# Tuning a nanobody against ketohydroxyglutarate aldolase

A single tyrosine was the only aromatic residue in this site on ketohydroxyglutarate aldolase. It lay on a strand, near a short helix and a charged N-terminal loop. The binder was a nanobody, numbered here sequentially along its chain. All structures and outcomes below were computed, so real binding may differ.

Target sequence: MISDRIERSPGEKIRVIISIREGVALDDVRDELTRMGLGIENMIPGPIQVITGSVSVKDISRLADVRDVEKIEYDGMVYAL

Starting nanobody: QVQLVESGGGLVQAGGSLRLSCAVSGRTSSINAVGWFRQAPGKEREFVAGIILDILFTYVADSAKGRFTISRDNAKNSVYLQMDSLKPEDTALYYCAANADTDILGPLREEDYDYWGQGTQVTVSS

Folding the sequences together gives this model.
């Protein structure tokens, strides 16, 4: 339950998988996501479009507000150097 | 197995406040998100507010922005919906619901919630 989970700090970076609306230009969505704080790792075009990368927890809401973003999923931790 | 029990509903005057509680029990470590939905008579059920537990990220529907706040109390295994500046159009049966066994950070759709409470009635009089 929620009592067993460690609250993540707003500045903590995580890896995410972002599902993008079918039929939109990935380059345009990538540019907007980058402006909102996403560090791009991969882009997968096709009928199921996905952009992956890293983002600070505080910026997830900004990514979620991008019009063509359909879903954001946790993909793992980003280890600090 | 996850069980959700809503409480805190009732009759309140317009402009008033009410806090709903969602007590969560069972296999609680699997829960990713909790959301509040409402259904007025003759209308479709609609999303009100949700919280992603691992990152404490919240979503609030446009109709409730600035008036409703969702939060959690880990010690009590509970999620709350604080409703301020209530209007007669907020009158509805309010449900809490849980998404489990996923990694979704947002936005969650109603179909993503697998467990539902039985609801608590909120009635806002003029």
């Amino acid at each position: 339950m929620i009592s067993d989970r460690i609250e993540r700090s707003p500045g903590e970076k995580i890896r995410v998988i972002i599902s993008i609306r079918e039929g939109v230009a990935l380059d345009d969505v990538r540019d907007e996501l980058t402006r909102m704080g996403l560090g791009i790792e991969n882009m997968i075009p096709g009928p199921i479009q996905v952009i992956t990368g890293s983002v600070s927890v505080k910026d997830i809401s900004r990514l979620a507000d991008v019009r063509d973003v359909e879903k954001i999923e946790y993909d793992g931790m980003v280890y600090a150097l | 197995q996850v069980q959700l029990v809503e409480s805190g509903g009732g009759l309140v005057q317009a402009g008033g406040s009410l806090r709903l509680s969602c007590a969560v029990s069972g296999r609680t470590s699997s829960i990713n998100a909790v959301g509040w939905f409402r259904q007025a008579p003759g209308k479709e059920r609609e999303f009100v507010a949700g919280i992603i537990l691992d990152i404490l990220f919240t979503y609030v529907a446009d109709s409730a922005k600035g008036r409703f706040t969702i939060s959690r109390d880990n010690a009590k295994n509970s999620v709350y919906l604080q409703m301020d500046s209530l209007k007669p159009e907020d009158t509805a049966l309010y449900y809490c619901a849980a998404n489990a066994d996923t990694d979704i950070l947002g936005p969650l759709r109603e179909e993503d919630y697998d467990y539902w409470g039985q609801g608590t009635q909120v009635t806002v009089s003029s």

In the starting model, the nanobody's CDR3 ran along the target strand from Lys71 to Tyr74, making backbone hydrogen bonds with Ile72 and Tyr74. CDR2 touched the target's N-terminal stretch and the helix at Ser61 and Ala64. Each round mutated the best design so far and was compared with it.

## 1. Ile31→Leu

Ile31→Leu in CDR1 was predicted to be tolerated, with no clear gain. The isoleucine had no consistent partner, whereas the leucine lay against the target's Ile2 and hydrogen-bonded through its backbone to Ser3. These extra contacts apparently added little, and the mutation was not kept.

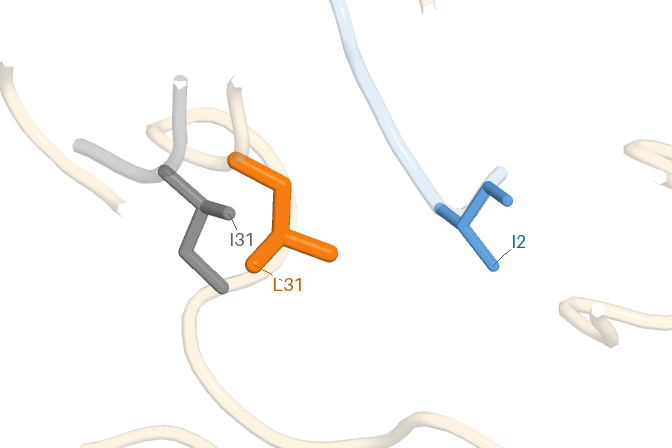
Ile31→Leu beside the target's Ile2, with the old side chain gray, the new one orange and target residues blue. In every panel, a dashed line is a polar contact in that particular model; only those that persist from model to model count as bonds in the text.

## 2. Asp54→Asn

Asp54→Asn in CDR2 made the nanobody much less likely to bind, by the model. The aspartate had formed a salt bridge with the target's Arg5, and the variant could not be placed reliably. Asparagine has nearly the same shape but is neutral, which suggested that the charge mattered. Asp54 stayed.

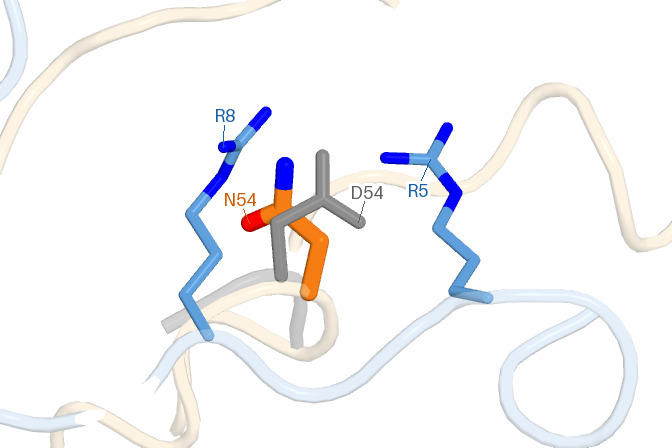
Asp54→Asn with the target's Arg5 and Arg8.

## 3. Ile55→Thr

With Ile55→Thr in CDR2, the modelled interface deteriorated. The isoleucine had rested against the target's Arg8, but the nanobody now bound in a different orientation, with threonine against Ser61. A smaller, polar side chain probably offered too little nonpolar surface to hold the original arrangement. The mutation was dropped.

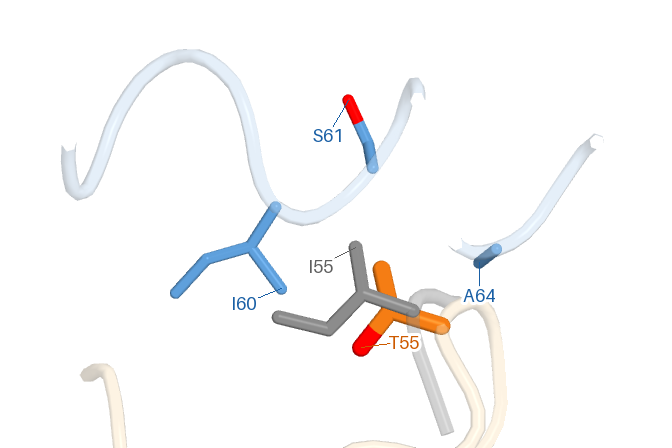
Ile55→Thr with the target's Ile60, Ser61 and Ala64.

## 4. Leu53→Glu

Leu53→Glu in CDR2 left the nanobody about as likely to bind, by the model, and was not adopted. Glutamate touched the target's Ile2, as leucine had. The salt bridge from the nanobody's Asp54 to the target's Arg5 disappeared at no net cost, so that pairing alone was an incomplete explanation for round 2.

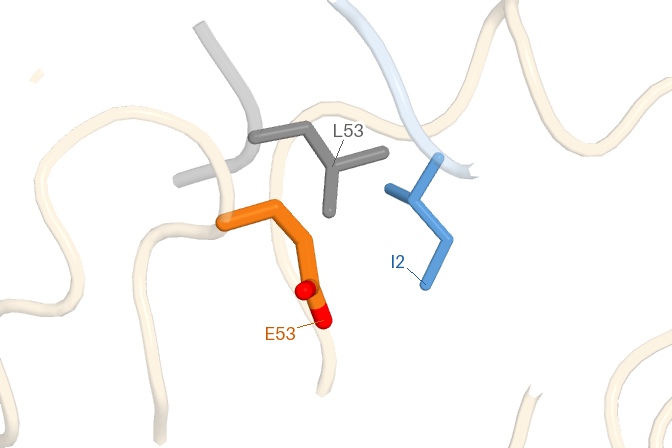
Leu53→Glu beside the target's Ile2.

## 5. Leu105→Arg

Leu105→Arg in CDR3 was predicted to be severely damaging. The leucine had nestled among the target's Ile60, Ile72, Glu73 and Tyr74 while its backbone paired with Ile72. No dependable complex emerged with arginine, presumably because a long, charged side chain suited this largely hydrophobic pocket poorly. Leu105 was retained.

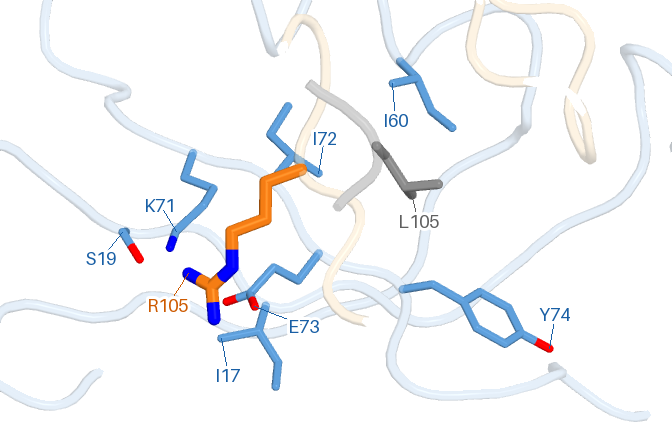
Leu105→Arg with target residues including Ile60, Ile72, Glu73 and Tyr74.

## 6. Leu53→Arg

The modelled interface deteriorated sharply with Leu53→Arg in CDR2, which was discarded. Leucine had contacted the target's Ile2, while the arginine variant had no well-defined position on the target. Since glutamate had been tolerated, polarity itself was an unlikely cause. Greater length, or positive charge near the target's Arg5, was more plausible.

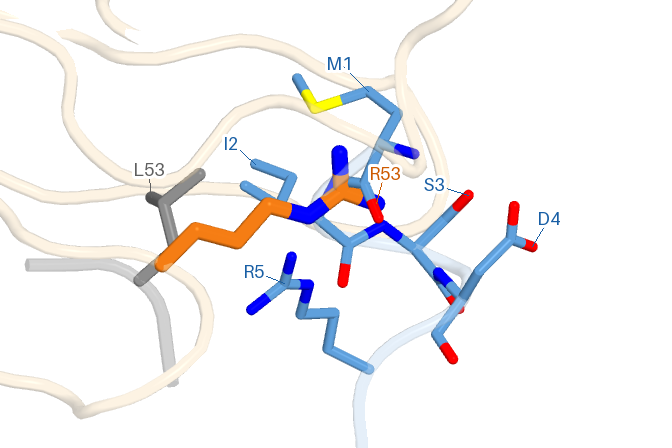
Leu53→Arg with the target's Met1 through Arg5.

## 7. Phe57→Leu

Phe57→Leu in CDR2 was predicted to be advantageous. Phenylalanine had leaned on the target's Ser61, and leucine kept that contact while also reaching Ile60. A branched aliphatic side chain may have fitted the helix more closely than a flat ring. This variant became the best design so far.

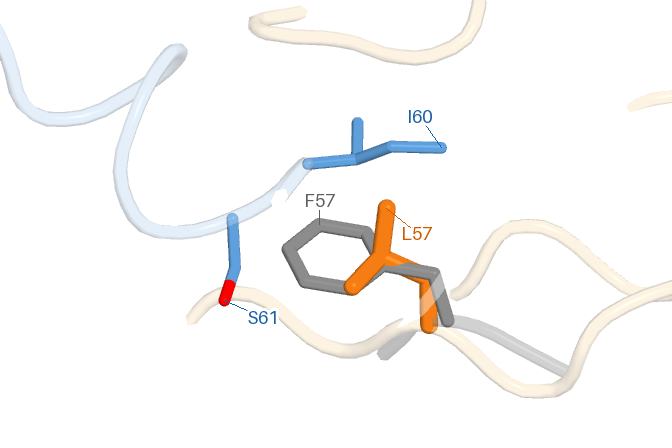
Phe57→Leu with the target's Ile60 and Ser61.

## 8. Gly106→Asn

By the model, Gly106→Asn in CDR3 made binding far less likely. Glycine had shared a backbone hydrogen bond with the target's Ile72, and the variant's placement was uncertain. Glycine needs little room and permits unusual backbone angles, either of which this strand pairing may have required. The mutation was rejected.

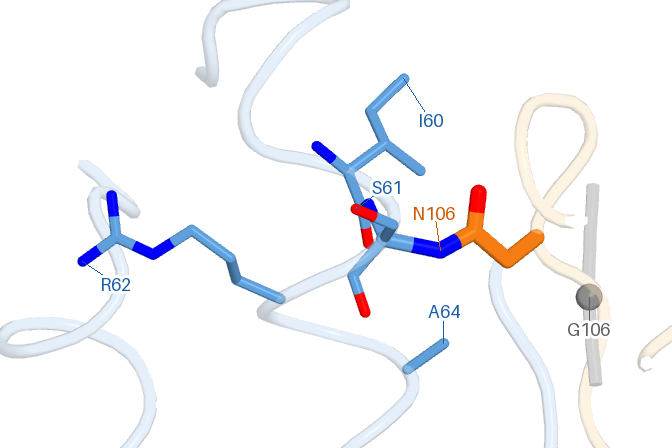
Gly106→Asn with the target's Ile60, Ser61, Arg62 and Ala64.

## 9. Gly106→Glu

Gly106→Glu was predicted to be highly damaging, and glycine remained. Again no reliable complex replaced the one in which glycine bonded to the target's Ile72. With neutral and acidic replacements faring alike, the likelier problem was having a side chain here at all.

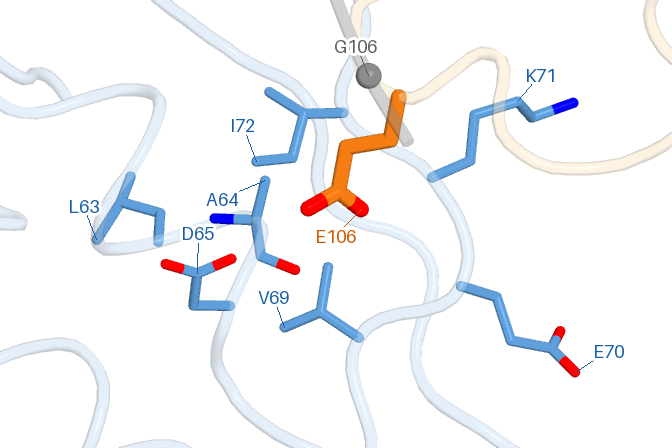
Gly106→Glu with target residues including Ala64, Val69, Glu70 and Ile72.

## 10. Asn32→Asp

Asn32→Asp in CDR1 was predicted to be tolerated but brought no benefit, so it was left out. Asparagine had only grazed the target's Met1 and Ile2, whereas aspartate formed a salt bridge with Arg5. The nanobody's Asp54 gained a hydrogen bond to the target's Tyr74, and its Arg109 gained one to the backbone of Glu70, though its Pro107 lost contact with Glu70. Exposed polar pairs compete with water, which may explain the flat result.

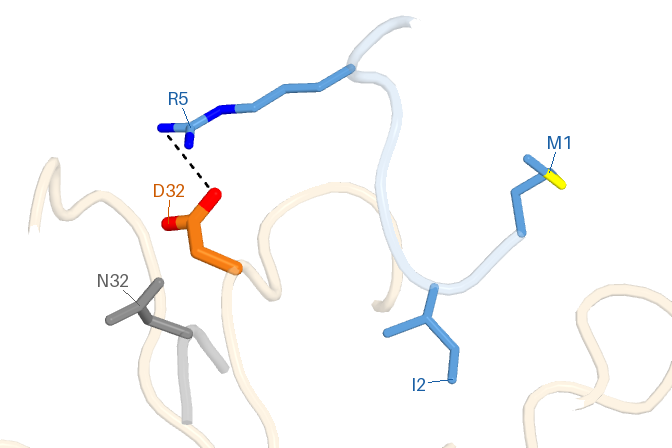
Asn32→Asp with the target's Met1, Ile2 and Arg5.

## 11. Ile104→Thr

Ile104→Thr in CDR3 made the nanobody less likely to bind, by the model. Isoleucine had lain against the target's Lys71, but threonine only brushed Lys71, Ile72 and Glu73. The nanobody's Asp103 also stopped packing against the target's Tyr74, although its Arg109 bonded to the Glu70 backbone. Lysine has a hydrocarbon stem, which threonine probably covered less well. Ile104 stayed.

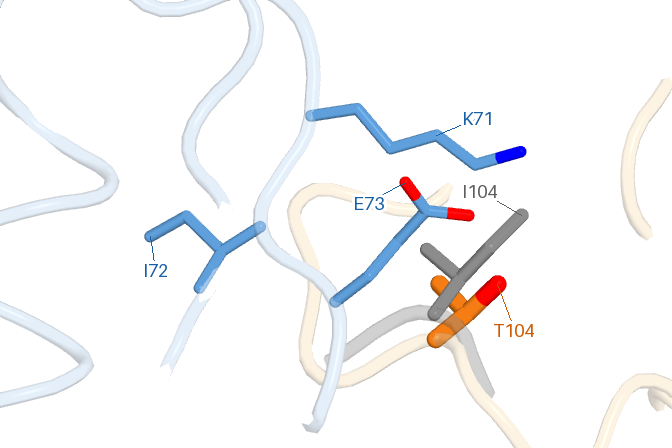
Ile104→Thr with the target's Lys71, Ile72 and Glu73.

## 12. Asp54→Gln

Asp54→Gln in CDR2 caused a steep deterioration of the modelled interface and was set aside. In the best design so far, the aspartate hydrogen-bonded to the side chain and backbone of the target's Ser3. With glutamine, the model found no convincing arrangement. Like asparagine, glutamine lacks the negative charge, the simplest shared explanation.

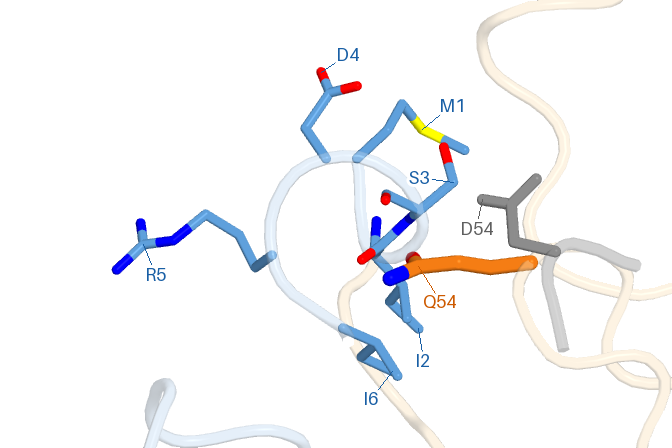
Asp54→Gln with the target's Met1 through Ile6.

## 13. Ile104→Asp

Ile104→Asp in CDR3 was predicted to be very damaging, and was not carried forward. Isoleucine had covered the target's Lys71, and the variant could not be positioned with any certainty. Although aspartate might seem a natural partner for lysine, it offers little nonpolar surface and may have been repelled by the target's nearby Glu73.

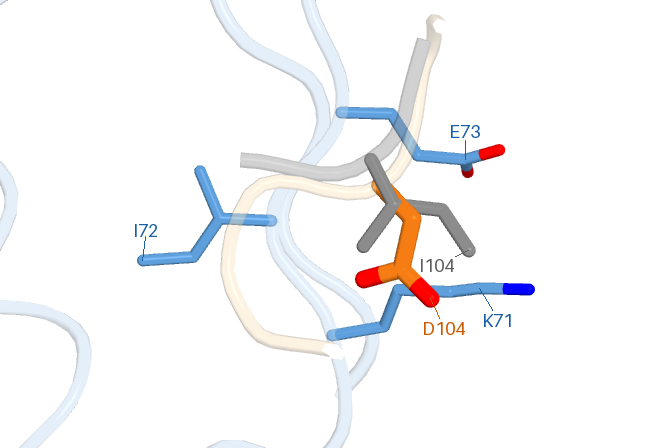
Ile104→Asp with the target's Lys71, Ile72 and Glu73.

## 14. Ile104→Leu

With Ile104→Leu, the modelled interface improved, giving a new best design so far. Leucine lay against the target's Lys71 just as isoleucine had, consistent with a preference for a sizeable hydrophobic side chain. The nanobody's Arg109 bonded to the target's Glu70 backbone, but that had also happened in rounds 10 and 11. Meanwhile, the nanobody's Asp103 and Pro107 lost packing against the target's Tyr74 and Glu70 respectively, and its Asp101 and Asp103 came close to the target's similarly charged Glu73. The contacts did not clearly explain the gain.

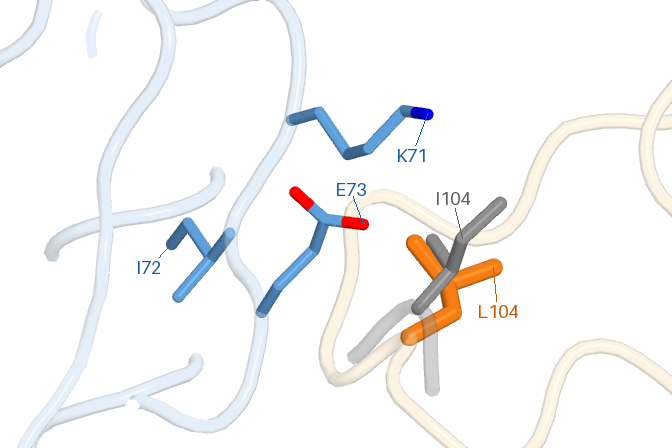
Ile104→Leu with the target's Lys71, Ile72 and Glu73.

## 15. Asp54→Asn

Asp54→Asn, now tried alongside Leu57 and Leu104, was again predicted to be severely damaging and was dropped. The aspartate by then only skimmed the target's Ile6 and Tyr74, yet the variant had no trustworthy placement. Such slight contacts could not account for this. The charge may have acted at longer range or helped shape CDR2.

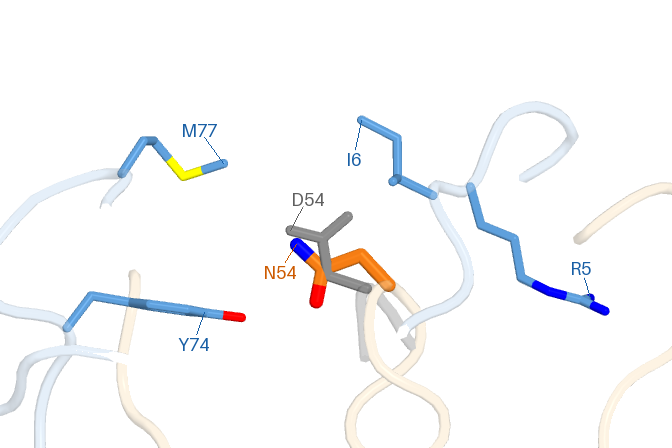
Asp54→Asn with the target's Arg5, Ile6, Tyr74 and Met77.

## 16. Leu105→Met

Leu105→Met in CDR3 left the nanobody far less likely to bind, by the model. Leucine had filled the space among the target's Ile14, Ile60, Ile72, Glu73 and Tyr74, and methionine gave no reliable complex. Hydrophobicity alone seemed insufficient, since methionine, like arginine, lacks leucine's compact, branched shape. Leu105 was kept.

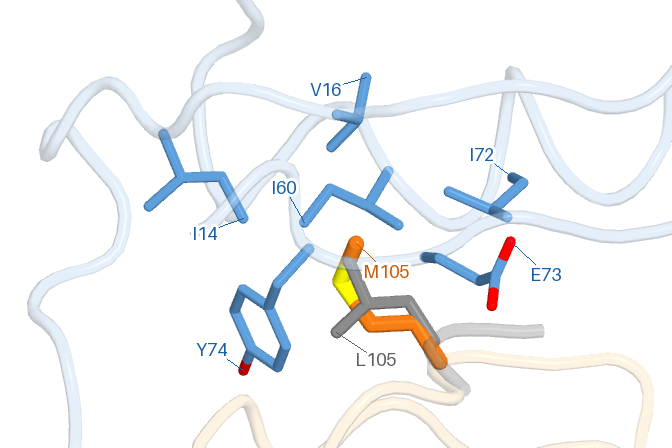
Leu105→Met with target residues including Ile14, Ile60, Ile72 and Tyr74.

## 17. Ile55→Leu

Ile55→Leu in CDR2 made binding more likely, by the model, and was adopted. Isoleucine had touched the target's Arg8 and Val57, and leucine kept both contacts while adding Tyr74. Leucine branches farther from the backbone, which probably let it reach the ring and bury more nonpolar surface, where threonine had offered less.

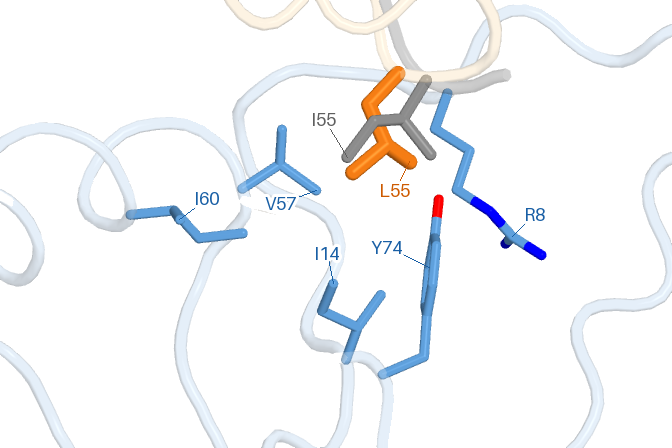
Ile55→Leu with target residues including Arg8, Val57 and Tyr74.

## What the target wants from a binder

The best design overall combined Phe57→Leu, Ile104→Leu and Ile55→Leu. It was much more likely to bind than the starting nanobody, by the model, and its interface was predicted with confidence.

Final nanobody: QVQLVESGGGLVQAGGSLRLSCAVSGRTSSINAVGWFRQAPGKEREFVAGIILDLLLTYVADSAKGRFTISRDNAKNSVYLQMDSLKPEDTALYYCAANADTDLLGPLREEDYDYWGQGTQVTVSS

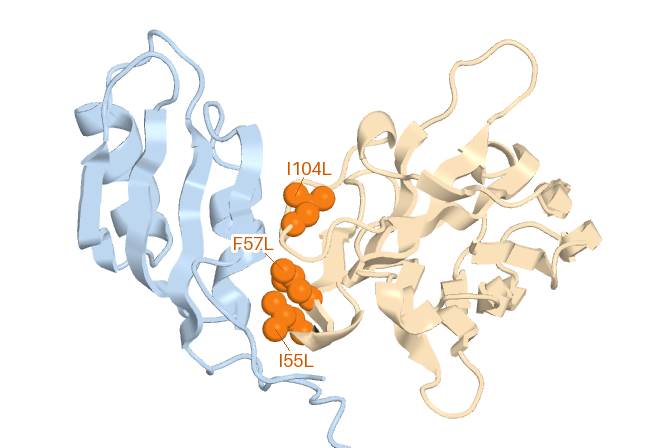
The final complex, with the target pale blue, the nanobody pale orange and the side chains that differ from the start as orange spheres.

The predictions favored a CDR3 paired backbone to backbone with the target strand, through the nanobody's Asp103 to Tyr74 and its Leu105 and Gly106 to Ile72. Binder position 105 needed leucine in the pocket by the target's Ile60, Ile72 and Tyr74, position 106 needed glycine, and position 104 did best with leucine against the target's Lys71.

In CDR2, the model preferred leucine at 55, against the target's Arg8, Val57 and Tyr74, and at 57, against Ile60. The nanobody's Tyr59 and Pro107 also rested on the target helix but were never varied. Aspartate was favored at binder position 54, despite having no consistent partner.

The predictions argued against small polar residues at binder positions 55 and 104, long side chains at 105, replacing Gly106, neutral amides at 54 and arginine at 53. Extra CDR1 contacts with the target's N-terminal stretch brought no predicted benefit. Every modelled gain came from exchanging one hydrophobic side chain for another.